# A helical minibinder against a phosphotyrosine phosphatase domain

The target is a phosphotyrosine protein phosphatase I domain-containing protein from the Microgenomates group, and the sequence used here may be one domain of it.

Target sequence: MRMESGHEAEDFRKKSVLAVCWAGTDRSQYIAEELNRRNYFATSAGVLKNNNHAVSNYVTPADLSNVGIVVFASIHERNVFCKDEKLKAIVKKNGIEVRVLNITESDKDRAHNYGKVEELKAEISKQLDCIGLKDLTNQ

Starting binder, 92 residues: MKEEKELLELLDKIVDEIIEKIVKEGFDEKDVEKMLEENLTGIVTFGARLLDYYKKGKISEKEFEELVEFIIERMSRQIKRQIRREKAKEEQ

The site extends from a target helix carrying Glu8 and Phe12, across a strand bearing Phe41, Thr43 and Ser44, to the region around Thr25, Asn57 and Asp63. The binder meets it mainly with helices 2 and 3. All structures and binding outcomes described here are computed predictions, not measurements. Each design is made from and compared with the best one so far, called the reference, and its mutations are carried forward only if it improves on that reference.

## The central strand and the edges of the site

The predicted effect of Leu50Ile + Arg74Trp + Arg81Gly + Arg85Gln on binding is strongly unfavorable, and no reliable complex emerges. In the reference, binder Arg74 hydrogen-bonds to target Ser16, Thr43 and the Val17 backbone, while binder Arg81 forms a salt bridge with target Asp63. Tryptophan and glycine cannot reproduce this network, a plausible cause, although no mutation is isolated.

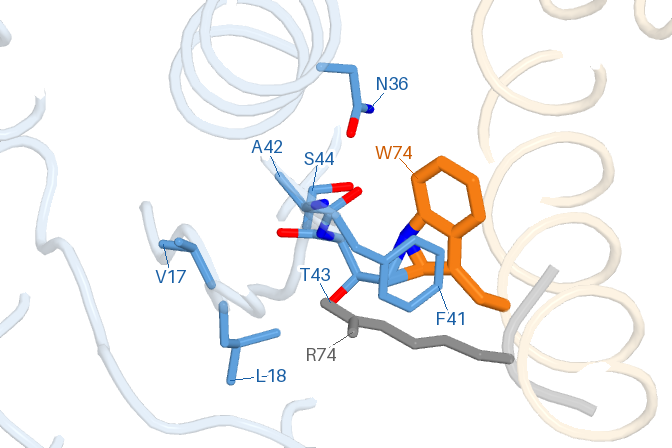
Arg74Trp, with the old side chain in gray, the new one in orange, and target residues including Val17, Phe41 and Thr43 in blue. Each close-up shows one of several predicted models, with close polar atoms joined by dashes; the text follows the consensus of the predictions, so the two can differ.

Introduced into the reference, Leu50Tyr + Tyr53Ile + Glu63Lys + Gln78Ile produces a large loss in predicted binding. The binder's placement becomes uncertain, so only its former contacts offer clues. Leu50 and Tyr53 both lie against target Phe12, and reshaping them may spoil that fit. Isoleucine also cannot make the hydrogen bond from Gln78 to target Ser44.

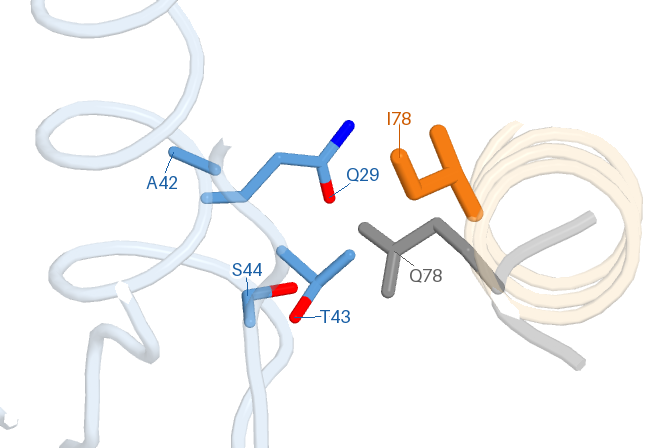
Gln78Ile beside target Gln29, Ala42, Thr43 and Ser44.

According to the prediction, the Thr41Leu variant binds about as well as the reference. Binder Thr41 only grazes target Asn36 and Arg37. The larger leucine rests against Arg37, but this peripheral contact apparently adds little, and threonine stays.

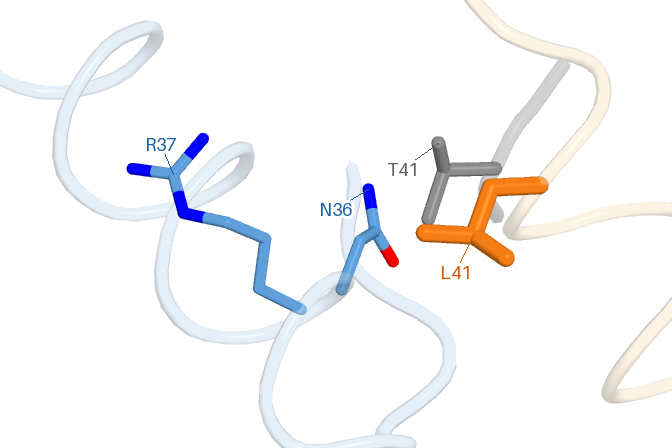
Thr41Leu beside target Asn36 and Arg37.

For Thr45Asn + Arg74Phe, the computed effect on binding is unfavorable, with no dependable bound structure. In the reference, binder Thr45 touches target Asn39, and Arg74 hydrogen-bonds to the target's strands. A phenyl ring cannot donate those bonds, though this design alone does not separate the two mutations.

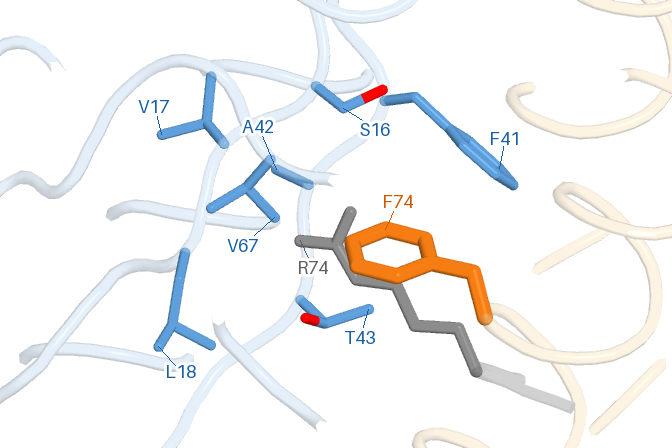
Arg74Phe among target residues including Ser16, Val17, Phe41 and Thr43.

Placing Ile71Glu + Arg74Val + Arg77His + Gln78Leu in the reference lowers predicted binding and leaves the docking unresolved. A charge replaces the isoleucine that meets target Phe41, while hydrocarbons replace the hydrogen-bonding partners of target Thr43 and Ser44. Together these changes probably mismatch both the nonpolar and the polar parts of the strand.

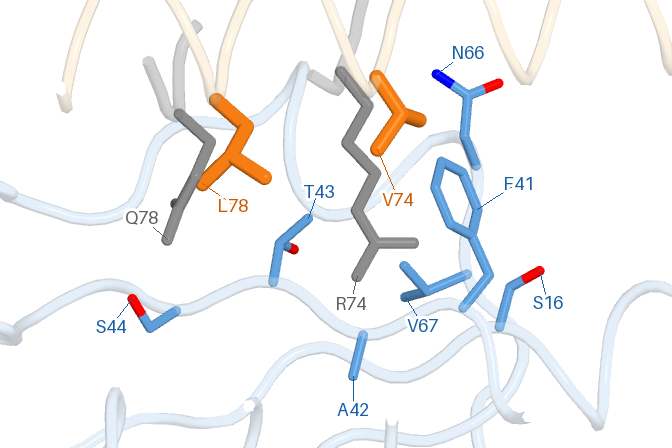
Arg74Val and Gln78Leu facing target residues including Ser16, Phe41, Thr43 and Ser44.

## The helix around target Phe12

The Ile59Leu variant is predicted to bind much as the reference does. Either isomer in this binder loop contacts target Glu8 and Ala9. Elsewhere, binder Arg49 loses its hydrogen bond to the target Asn39 backbone and Arg81 its contact with target Asn57, at no evident net cost. The starting design remains the reference.

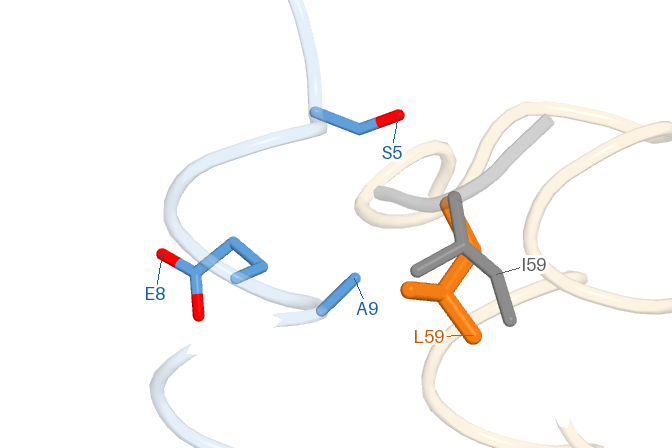
Ile59Leu beside target Ser5, Glu8 and Ala9.

The modelled effect of Met1Ser + Arg49Phe + Leu50Val + Glu69Gln on binding is strongly favorable, and this design becomes the reference. Where Arg49 reaches target Phe12 and Asn39, Phe49 lies against target Asp11, Phe12 and Lys15. Val50 keeps the contact with Phe12, binder Ile59 joins it, and binder Tyr53 gains target Glu8 and Asp11, although binder Lys58 leaves Glu8.

An aromatic ring can pack against both another ring and the aliphatic stem of a lysine, so better enclosure of target Phe12 is a reasonable explanation. Binder positions 1 and 69 make no lasting target contact, but credit cannot be assigned to any single mutation.

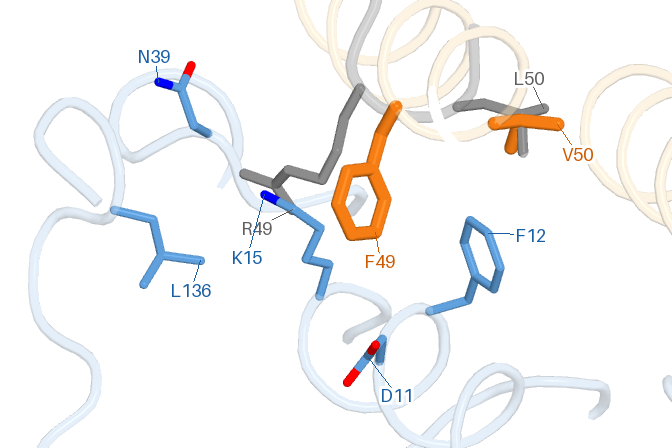
Arg49Phe and Leu50Val near target residues including Asp11, Phe12, Lys15 and Asn39.

In this new reference, Phe49Ile + Glu63Ile + Arg74Ser + Met75Tyr causes a large drop in expected binding, and the complex is no longer well defined. The ring at position 49 is gone, serine is probably too short to span the hydrogen bonds of Arg74, and a bulky tyrosine replaces the flexible methionine against target Phe41. Any of these could contribute.

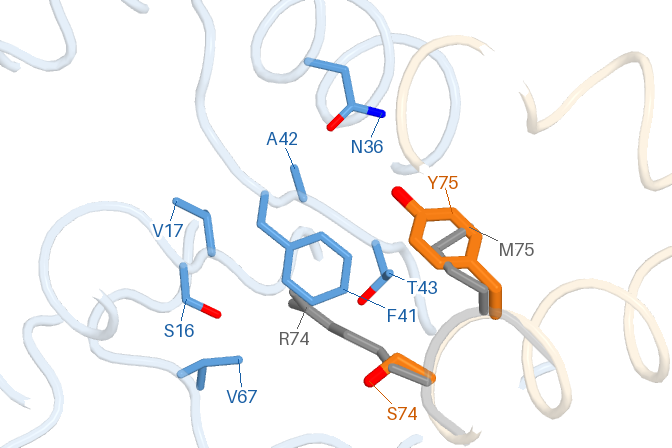
Arg74Ser and Met75Tyr near target residues including Val17, Asn36, Phe41 and Thr43.

## Helix 3 opposite target Asp63 and Thr25

The prediction has the Thr45Val + Arg77Leu + Arg85Lys + Gln92Val variant binding far worse than the reference. Val45 still touches target Asn39, Lys85 preserves arginine's interactions with target Thr25 and Asp26, and position 92 has no stable partner. The clearest change is at binder position 77, where arginine hydrogen-bonds to the target Ala62 backbone and pairs with Asp63, whereas leucine only brushes Asp63. That loss is the likeliest cause, though it is not tested alone.

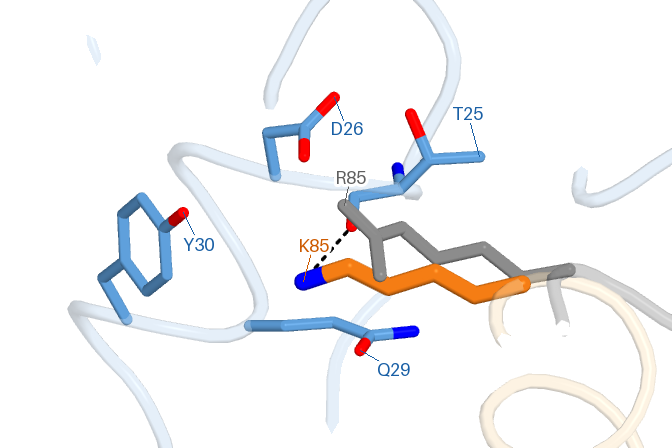
Arg85Lys beside target Thr25, Asp26, Gln29 and Tyr30.

Arg85His has a favorable effect on predicted binding and is carried forward. Histidine stays against target Thr25 but gives up both the hydrogen bond to its backbone and the salt bridge with target Asp26. The contacts do not explain the gain, but they show that a modelled salt bridge can be dispensable.

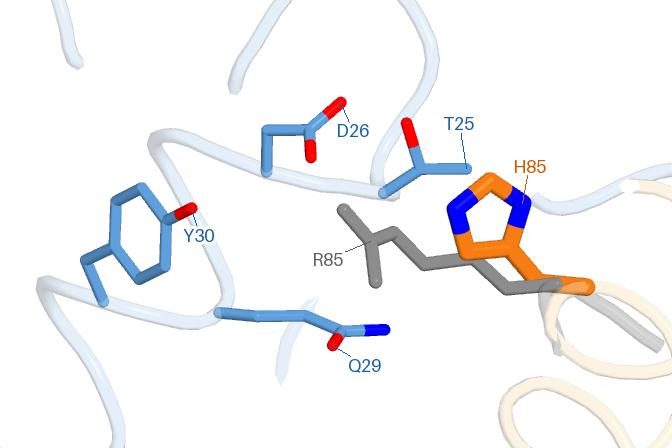
Arg85His beside target Thr25, Asp26, Gln29 and Tyr30.

Adding Tyr53Lys + Leu67Ala + Arg81Glu + Gln82Leu to the reference sharply reduces computed binding, and no trustworthy arrangement is found. Binder Tyr53 and Leu67 both cover target Phe12, and their replacements offer it less hydrophobic surface. Glu81 also reverses the charge opposite target Asp63, presumably turning attraction into repulsion, so both ends of the interface may suffer.

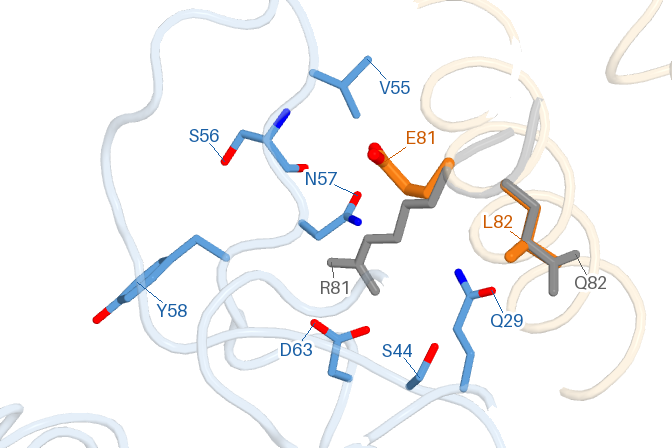
Arg81Glu and Gln82Leu, with the variant laid onto the earlier design's pose, near target residues including Gln29, Asn57, Tyr58 and Asp63.

## Polar contacts near target Asn39 and Asp63

The Leu8Ala + Thr45Asn variant is expected to bind better than the reference, and replaces it. Binder Thr45 hydrogen-bonds to target Asn39, whereas Asn45 stays against Asn39 and bonds to the target Asn36 backbone. The longer amide may suit this spacing, even though binder Arg74 and Arg81 lose bonds to target Ser16 and Ser44, respectively. Position 8 in binder helix 1 has no persistent target contact, but an indirect contribution remains possible. The result suggests that Thr45Asn is not the main cause of the earlier loss with Arg74Phe.

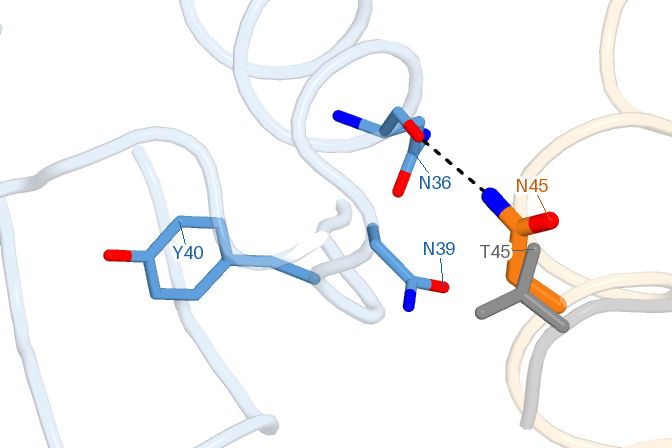
Thr45Asn beside target Asn36, Asn39 and Tyr40.

The computed effect of Val50Ile + Arg81Met on binding is strongly unfavorable. Ile50 retains the contact with target Phe12, and Met81 the one with target Asn57. Methionine, however, forms neither the salt bridge with target Asp63 nor the hydrogen bond to the Tyr58 backbone. This points to the charged guanidinium group of Arg81, without excluding a cost from Ile50.

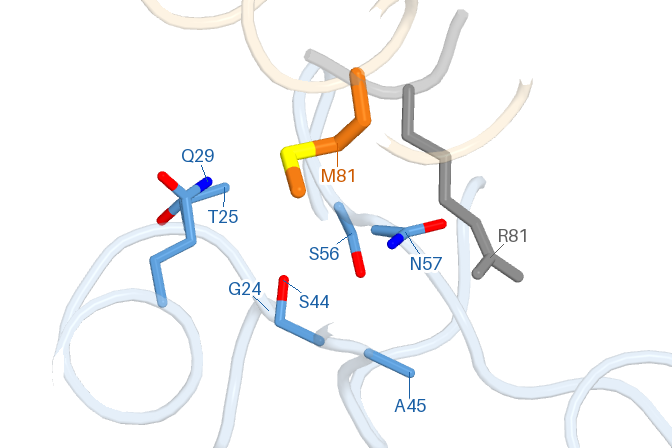
Arg81Met near target residues including Thr25, Ser44, Ser56 and Asn57.

Introduced into the reference, Phe49Met + Glu73Tyr + Met75Tyr + Arg77Tyr produces a large loss in modelled binding, without a credible docked structure. The design removes the ring beside target Phe12 and a positive charge beside target Asp63, and may crowd target Phe41. These effects cannot be separated.

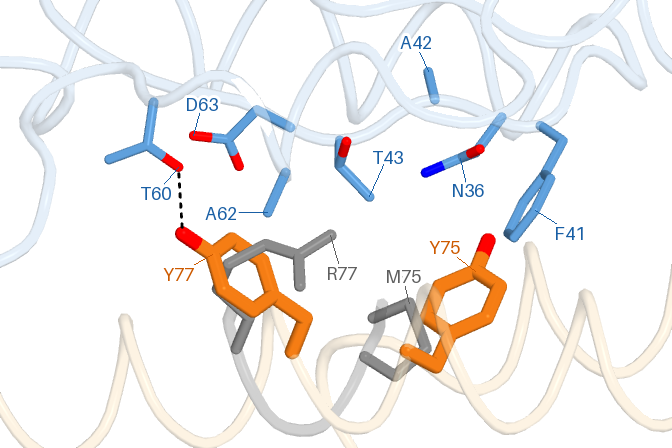
Arg77Tyr and Met75Tyr near target residues including Phe41, Ala62 and Asp63.

According to the prediction, the Glu66Met + Leu67Met + Arg77Phe + Arg84Leu variant binds worse than the reference. Met67 still meets target Phe12, and binder position 66 stays off the interface. Phe77 only skims target Thr60, Ala62 and Asp63, and Leu84 loses arginine's contact with target Val55. The result again fits a need for polar bonding at position 77, although the other changes may contribute.

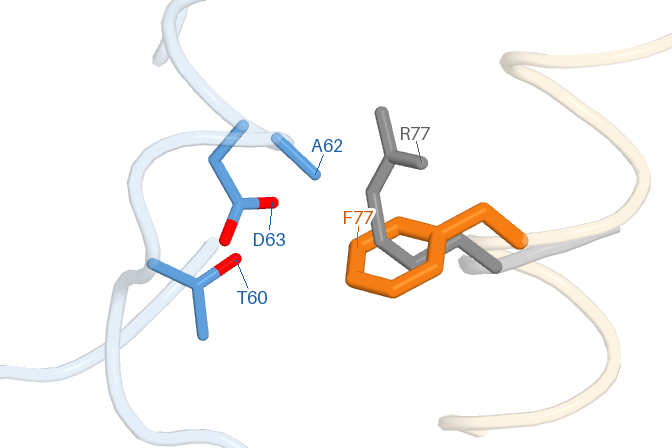
Arg77Phe beside target Thr60, Ala62 and Asp63.

## Around target Phe12 and Phe41

The predicted effect of Phe46Leu + Arg84His on binding is unfavorable. His84 keeps the contact with target Val55. Binder Phe46 spans target Phe12, Lys15 and Phe41, but leucine reaches only the two rings, and binder Val50, Tyr53 and Ile59 all lose touch with Phe12.

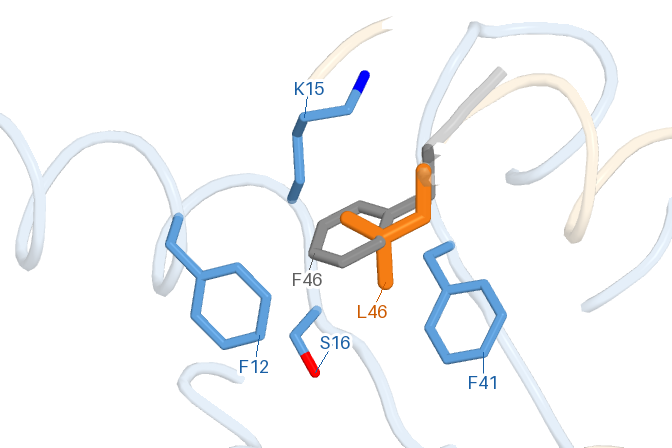
Phe46Leu among target Phe12, Lys15, Ser16 and Phe41.

On its own, Phe46Leu also weakens predicted binding relative to the reference, so Arg84His is not needed for a loss. The same contacts disappear, and new ones from binder Asn45 to target Tyr40 and from binder Phe70 to target Phe12 do not compensate. The larger ring probably helps seat its neighbors around Phe12.

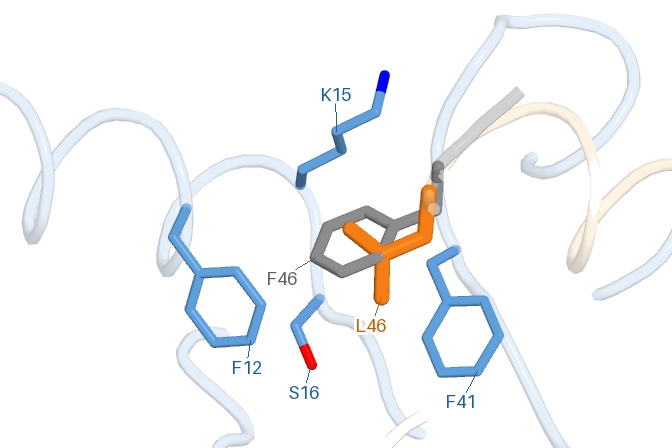
The single mutation Phe46Leu, with target Phe12, Lys15, Ser16 and Phe41.

The Arg74Phe variant is predicted to bind worse than the reference. The ring lies against target Phe41, Ala42, Thr43 and Val67, but arginine's hydrogen bonds to Thr43 and to the Val17 and Phe41 backbones vanish. Binder Thr41 and Asn45 also lose their contacts around target Asn36 and Asn39. Broader packing apparently cannot replace a donor that satisfies the strands' polar groups.

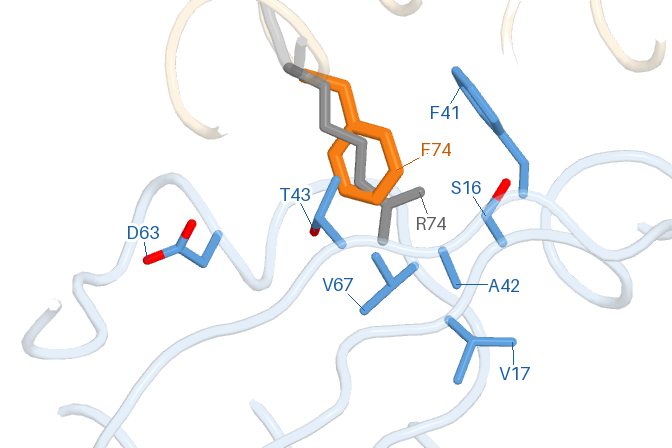
Arg74Phe among target residues including Val17, Phe41, Ala42, Thr43 and Val67.

## The interface as a whole

The best design carries Met1Ser + Leu8Ala + Thr45Asn + Arg49Phe + Leu50Val + Glu69Gln + Arg85His. It is predicted to bind far better than the starting design, and its interface is modelled with confidence.

Final sequence: SKEEKELAELLDKIVDEIIEKIVKEGFDEKDVEKMLEENLTGIVNFGAFVLDYYKKGKISEKEFEELVQFIIERMSRQIKRQIRHEKAKEEQ

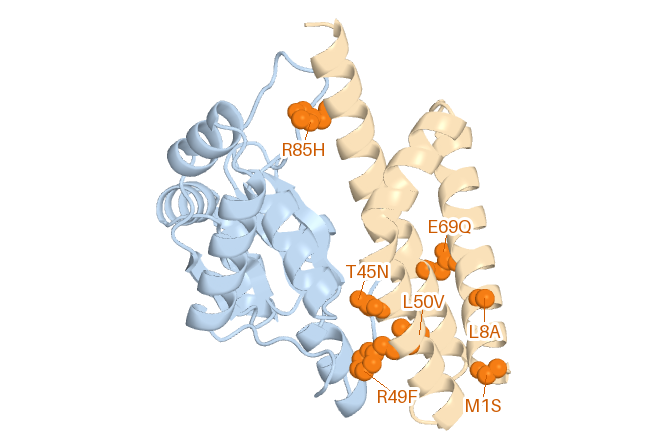
The final complex, with the target in pale blue, the binder in pale orange, and side chains that differ from the start as orange spheres.

The predictions favor a hydrophobic cradle for target Phe12, made of aromatic binder residues Phe46, Phe49 and Tyr53 with aliphatic Val50, Ile59 and Leu67. Binder Phe70, Ile71 and Met75 extend this surface over target Phe41. Further along helix 3, the preference turns polar: Arg74 bonds to the target's strands, Gln78 to target Ser44, and Arg77 and Arg81 to target Asp63 and nearby backbone. At the margins, the favored design places Asn45 by target Asn36 and His85 by target Thr25.

Single mutations support Phe46, Arg74 and His85, while the other preferences are inferred from contacts and combined changes. The predictions argue against shrinking the aromatic side chains around target Phe12, and against trading the arginines at binder positions 74, 77 and 81 for neutral or acidic residues, even when the replacement still touches the target.